Q: The target is a DUF86 domain-containing protein from Thermococcaceae.

Target sequence: MIALVEESLRLIEKNFPETFEEFKSLGLAKDGMYKRLEFSIQLLLDELSKIRKDLSEEPVFSYGDIIKELHEKGVLSDDAKEKVDFLIQLREILIYNYDLLSDEIAFRNMKEYINTIREVLSAVTTYLEETK

Starting minibinder sequence: MMSGYEILDEFLTLALEEAGASLELGREARSKIANRILSRFGEEEVERALRSAASPDELARELYKRLEAVGAAAQYAPYTKAAAKELWERLKEE

Co-folded model of the target and the binder:
Amino acid sequence: MIALVEESLRLIEKNFPETFEEFKSLGLAKDGMYKRLEFSIQLLLDELSKIRKDLSEEPVFSYGDIIKELHEKGVLSDDAKEKVDFLIQLREILIYNYDLLSDEIAFRNMKEYINTIREVLSAVTTYLEETK
Amino acid sequence: MMSGYEILDEFLTLALEEAGASLELGREARSKIANRILSRFGEEEVERALRSAASPDELARELYKRLEAVGAAAQYAPYTKAAAKELWERLKEE
Repeated sequence: MIALVEESLRLIEKNFPETFEEFKSLGLAKDGMYKRLEFSIQLLLDELSKIRKDLSEEPVFSYGDIIKELHEKGVLSDDAKEKVDFLIQLREILIYNYDLLSDEIAFRNMKEYINTIREVLSAVTTYLEETK
Repeated sequence: MMSGYEILDEFLTLALEEAGASLELGREARSKIANRILSRFGEEEVERALRSAASPDELARELYKRLEAVGAAAQYAPYTKAAAKELWERLKEE
């Protein structure tokens, strides 16, 4: 999980252009960067679902409920919960509402999206190390 | 007096301005988001709900709720509070 997330984020960073005009003209490579974001978020959510499953036998039906429970149980700080909630909504656009995605907003905020993913990854990694 | 569509378009315009994004490049996305919200909730109901807000913060929550319902919230969430505050002032000037 950790290595796949970091590999995906590094692929984005390595290929991320300096200007929006360059970003807009990437063609399929732009779609690949968006897919790497989505993949990284999915991997984090899968791990959070696994952590929740180890703590509770009750079924849940949404990532929102998983994150709420993990926060209530102290697994996620207030800050980490807020970041994961944002990533869930970003994933919604990337998977289900791709036609609403603004390339310009994504270009302007790509570093912040990547940083948010890394911060959530760090929180998850820290939890797993402390609960070994 | 702005219609429900015009209120949403004004909000999205203000949010793009807050983001520092091009208004021209964002035109199609704004139209798609506004129309999807109106399709989901109805133009008269959207206008009523947004005009009924008692504060800029309540207006921001109503706008965020509509964005979330159509799956468009993530990219506009950082700008919603500032855009709603400016929209509030413009609605009061009508």

A: All structures and effects on binding here are computer predictions, not laboratory measurements.

Q: The binder's Gln75, in helix 5, rests against the target's Ile93, Leu101, Ser102 and Ile105 and hydrogen-bonds to the Ser102 backbone. If Q75F goes in, is the complex more or less stable?

A: Far less stable, by prediction. The candidate has no reliable pose, so its contacts are unknown. A rigid phenyl ring may not fit where the slender glutamine does.

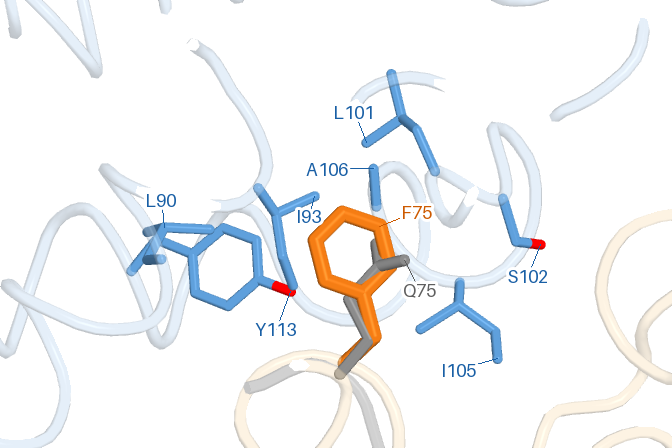
Q75F, with the old side chain in gray, the new one in orange, and target residues including Ile93, Ser102 and Ile105 in blue. The close-ups each come from a single predicted structure, whose polar contacts are dashed; some don't hold up in repeat predictions, and the text doesn't count them.

Q: How does binding shift if that same glutamine becomes arginine, Q75R?

A: It likely weakens sharply, and the binder cannot be placed with confidence. Arginine is flexible, but its extra length and positive charge probably suit the target's Ile93 and Ile105 poorly.

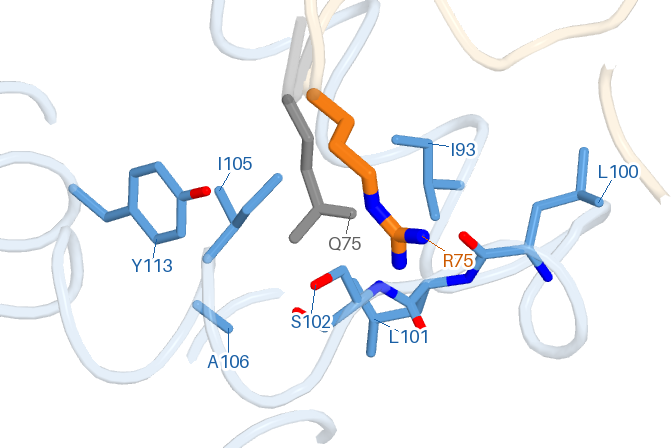
Q75R laid onto the starting design's pose, near the target's Ile93, Leu101, Ser102 and Ile105.

Q: Gly71, in a binder loop, only grazes the target's Glu92, Ile93 and Asn97. In which direction does G71M move affinity?

A: Downward; affinity likely drops. No dependable pose emerges to explain why. The loop may need a backbone shape that glycine adopts easily, or it may lack room for methionine.

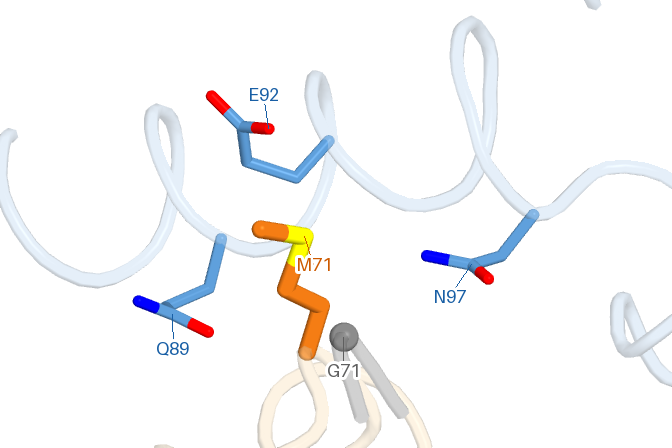
G71M beside the target's Gln89, Glu92 and Asn97.

Q: Back at the binder's Gln75, with its hydrogen bond to the target's Ser102, does Q75Y retain less affinity than the current lead, still the starting design?

A: Yes, it is predicted to retain far less. Its placement is uncertain, but the result echoes phenylalanine: a hydroxyl apparently cannot make up for a bulky ring here.

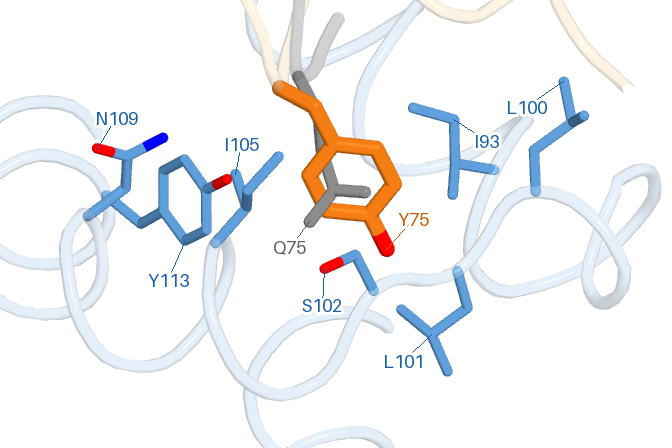
Q75Y among the target's Ile93, Ser102, Ile105 and Tyr113.

Q: Q75E keeps the shape of that glutamine, which lies against the target's Ile93 and Ile105. Is the complex more or less stable?

A: Much less stable in the prediction, with no trustworthy pose. Since size hardly changes, charge is the likely cause. A carboxylate is costly to bury beside hydrophobic side chains and cannot donate a hydrogen bond to a backbone carbonyl.

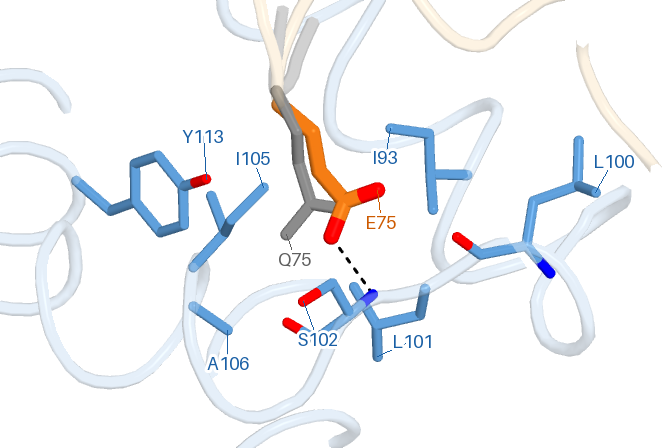
Q75E with the target's Ile93, Leu101, Ser102 and Ile105.

Q: Ile33, in the binder's helix 2, leans on the target's Leu100. How does binding shift with I33R?

A: It likely weakens. The modelled arrangement is too uncertain to give contacts, though a long, charged side chain is plausibly a poor neighbor for that leucine.

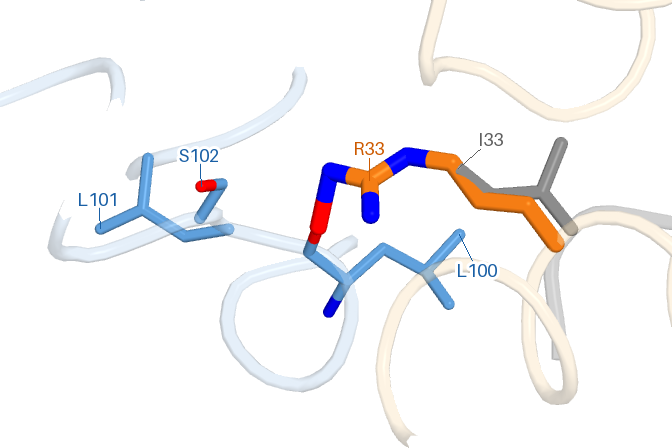
I33R near the target's Leu100, Leu101 and Ser102.

Q: Ala74, in the binder's helix 5, nestles against the target's Phe86, Gln89 and Leu90. Which way does A74L send affinity?

A: Downward; predicted affinity falls steeply, and no convincing bound arrangement appears. Leucine is chemically suited to this patch, so the trouble is probably space: the two helices may approach too closely to admit it.

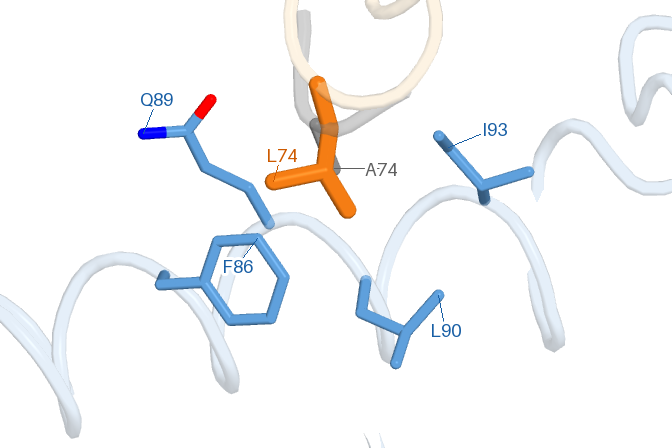
A74L facing the target's Phe86, Gln89, Leu90 and Ile93.

Q: Ala29, in the binder's helix 2, scarcely reaches the target's Leu100. Does the A29V candidate retain less affinity than the current lead?

A: No, it is predicted to hold far more, and it becomes the current lead. Val29 now presses against Leu100, probably filling a gap with its extra methyl groups. That same target leucine gains contact with the binder's Ala72 and a hydrogen bond between its backbone and the binder's Gln75. The binder's Leu25 also meets the target's Lys24.

In exchange, the binder's Glu68 loses its hydrogen bond to the target's Gln89, and Gln75 eases off the target's Leu101 and Ser102.

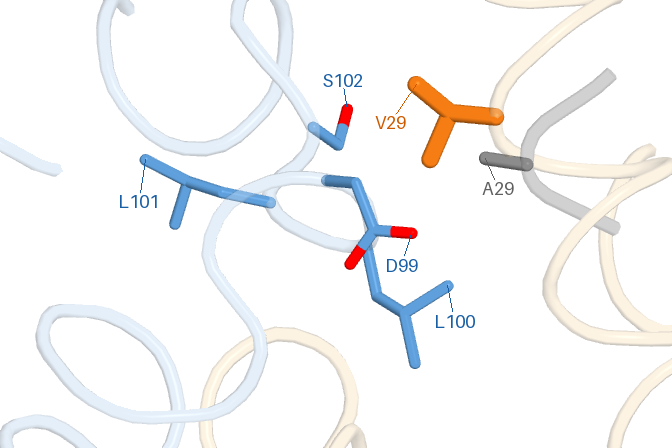
A29V beside the target's Asp99, Leu100, Leu101 and Ser102.

Q: The binder's Ala72, in helix 5, now touches the target's Leu100. With A72S added, is the complex more or less stable?

A: Less stable, as modelled. Ser72 still touches Leu100, while the binder's Leu25 loses the target's Lys24. A hydroxyl in this greasy spot probably gives up water without finding a new partner.

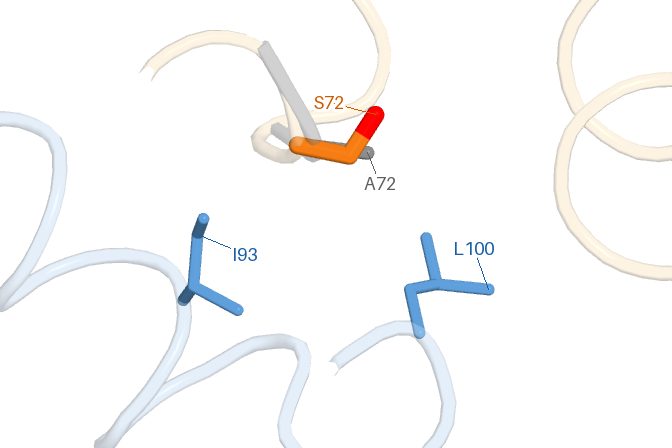
A72S next to the target's Ile93 and Leu100.

Q: How does binding respond to A74S, where the binder's alanine meets the target's Phe86, Gln89 and Leu90?

A: It likely weakens greatly. Ser74 keeps Gln89 and Leu90 but loses Phe86. The binder's Leu25 and Ala72 part from the target's Lys24 and Leu100 respectively, and its Gln75 shifts from the target's Ile93 toward Leu101, Ser102 and Ile105. Together with A74L, this suggests position 74 needs to be both small and nonpolar.

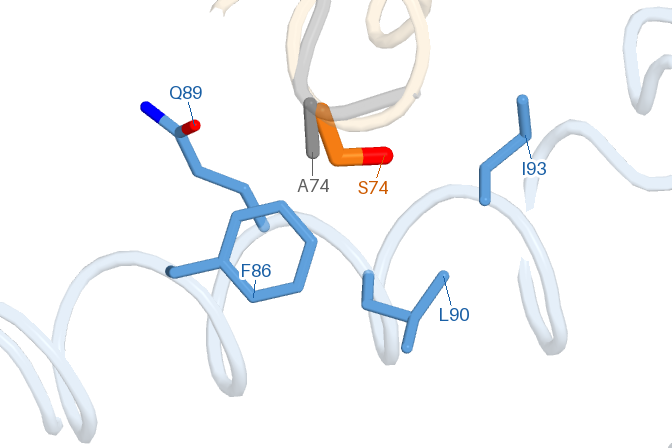
A74S facing the target's Phe86, Gln89, Leu90 and Ile93.

Q: Leu16, in the binder's helix 1, lies against the target's Ile105. In which direction does L16Y shift affinity?

A: Upward; affinity likely rises, and L16Y joins A29V in the current lead. Tyr16 keeps the Ile105 contact and adds a hydrogen bond to the target's Ser102. That pairing probably explains the gain, with the ring doing leucine's job while the hydroxyl reaches a polar partner.

Elsewhere, the binder's Gln75 settles against the target's Leu101, Ser102 and Ile105 but drops its bond to the Leu100 backbone. The binder's Val29 and Leu25 lose their packing with the target's Leu100 and Lys24 respectively.

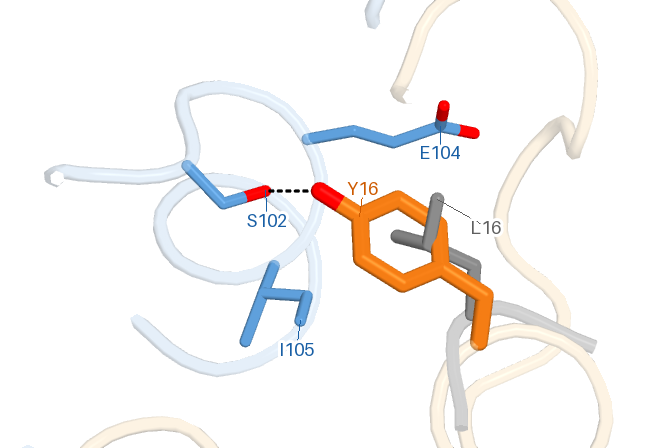
L16Y with the target's Ser102, Glu104 and Ile105.

Q: Glu68, in the binder's helix 4, now just brushes the target's Gln89. Does E68D retain less affinity than the current lead?

A: Yes, it is expected to retain less. Asp68 brushes Gln89 too, so the contacts do not explain the drop. Aspartate's lower tendency to form helices is one possibility.

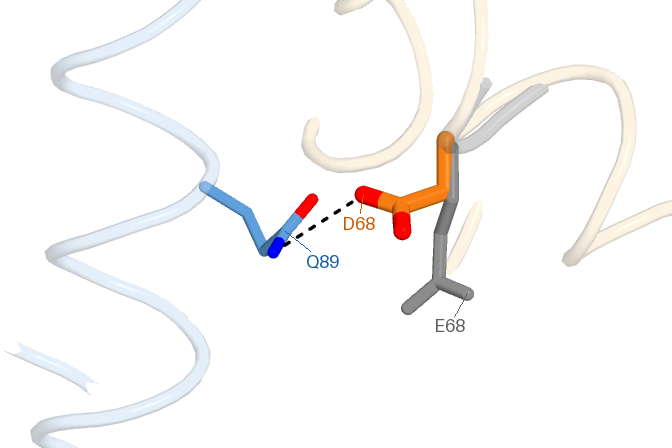
E68D beside the target's Gln89.

Q: The binder's Ile33 still sits against the target's Leu100. If I33T goes in, is the complex more or less stable?

A: More stable, by prediction, so I33T is carried forward with A29V and L16Y. Thr33 hardly reaches Leu100, but the binder's Val29 regains its contact with that leucine. The binder's Gln75 recovers its bond to the Leu100 backbone, while packing less against the target's Ser102 and Ile105. A smaller residue at 33 may let its neighbors settle around Leu100, which would also fit the poor showing of the larger arginine.

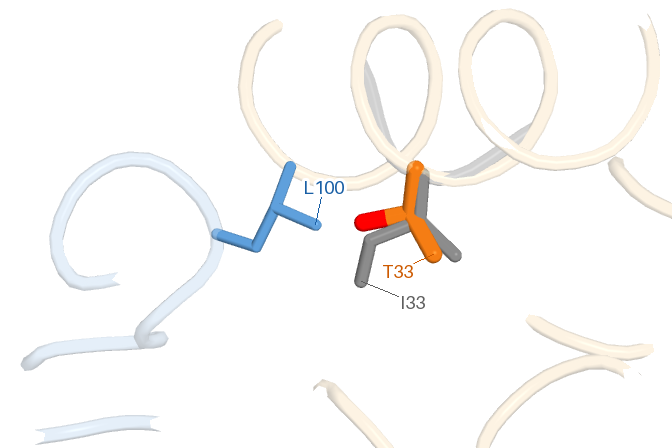
I33T next to the target's Leu100.

Q: Gly20, in a binder loop, hydrogen-bonds through its backbone to the target's Arg108. How does binding shift with G20S?

A: It probably does not shift, and the current lead keeps glycine. Ser20 makes the same backbone bond, and its side chain seems to add nothing to the interface.

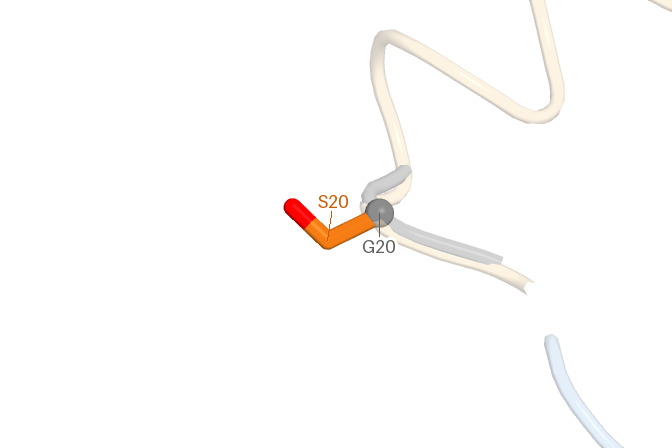
G20S, with no target residue close enough to be drawn.

Q: Which way does affinity move with A72L, enlarging the binder's alanine that touches the target's Leu100?

A: Neither way; affinity is likely about unchanged, so alanine stays. Leu72 reaches the target's Ile93 and Asn97 as well as Leu100, and Asn97 gains hydrogen bonds with the binder's Arg36 and Gly71 backbone. Meanwhile, the binder's Gln75 trades packing against the target's Ile93 for Ser102. Gains and losses may cancel, so a richer set of contacts need not mean tighter predicted binding.

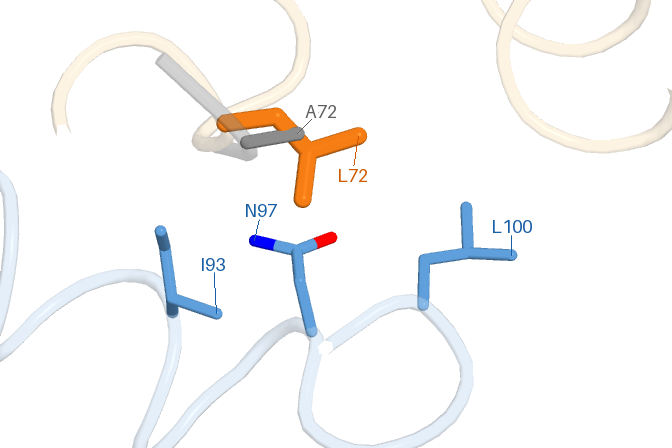
A72L among the target's Ile93, Asn97 and Leu100.

Q: The binder's Gln75 now touches the target's Ile93 and hydrogen-bonds to the backbone at Leu100 and Ser102. Does Q75M retain less affinity than the current lead?

A: No, it is predicted to retain about the same, and glutamine stays. Met75 gives up those hydrogen bonds but lies against the target's Ile93, Leu101, Ser102 and Ile105, while the binder's Glu68 bonds to the target's Gln89 again. Packing can apparently stand in for the lost bonds. Methionine and glutamine are both slender, flexible and uncharged, which may be what matters, although the rings and charged residues are judged in the starting design rather than this one.

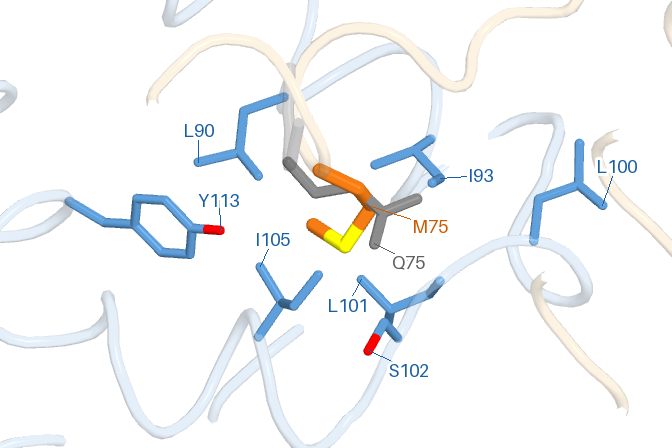
Q75M among the target's Ile93, Leu100, Leu101, Ser102 and Ile105.

Q: Which candidate comes out best overall?

A: The one carrying L16Y, A29V and I33T. It is predicted to bind far better than the starting design, and its interface is modelled with confidence.

Its sequence: MMSGYEILDEFLTLAYEEAGASLELGREVRSKTANRILSRFGEEEVERALRSAASPDELARELYKRLEAVGAAAQYAPYTKAAAKELWERLKEE

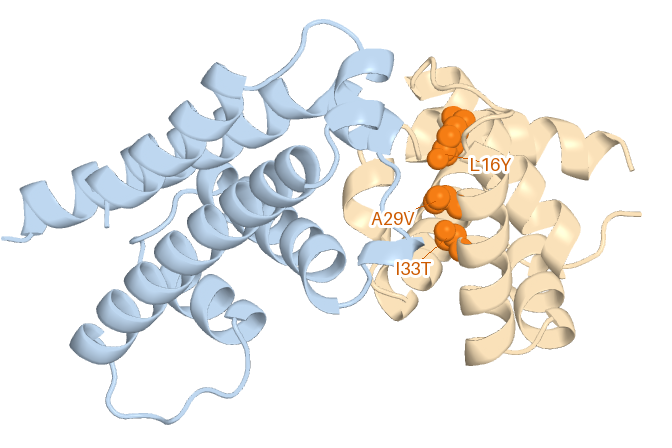
The whole final complex, with the target in pale blue, the binder in pale orange, and the side chains from L16Y, A29V and I33T as orange spheres.

Q: What does this target want from a binder?

A: The predictions favor a close fit of the binder's helix 5 against the target's hydrophobic Phe86, Leu90, Ile93, Leu100 and Ile105. On the binder, that means a tiny nonpolar alanine at 74, a slender neutral glutamine or methionine at 75, and a nonpolar alanine or leucine at 72. In helix 2 they favor valine at 29 with a compact threonine at 33, near the target's Leu100. At binder position 16 they prefer tyrosine, which serves both Ile105 and Ser102 on the target.

Polar contacts surround this core. The binder's Arg36 forms a salt bridge with the target's Asp99, and its Tyr79 hydrogen-bonds to the target's Asn109, though no candidate tests either. The binder's backbone also bonds to the target's Asn97, Glu104 and Arg108.

In the binder, the predictions disfavor rings or charges at 75, extra bulk at 74, serine at 72 or 74, arginine at 33, methionine in place of Gly71, and aspartate in place of Glu68.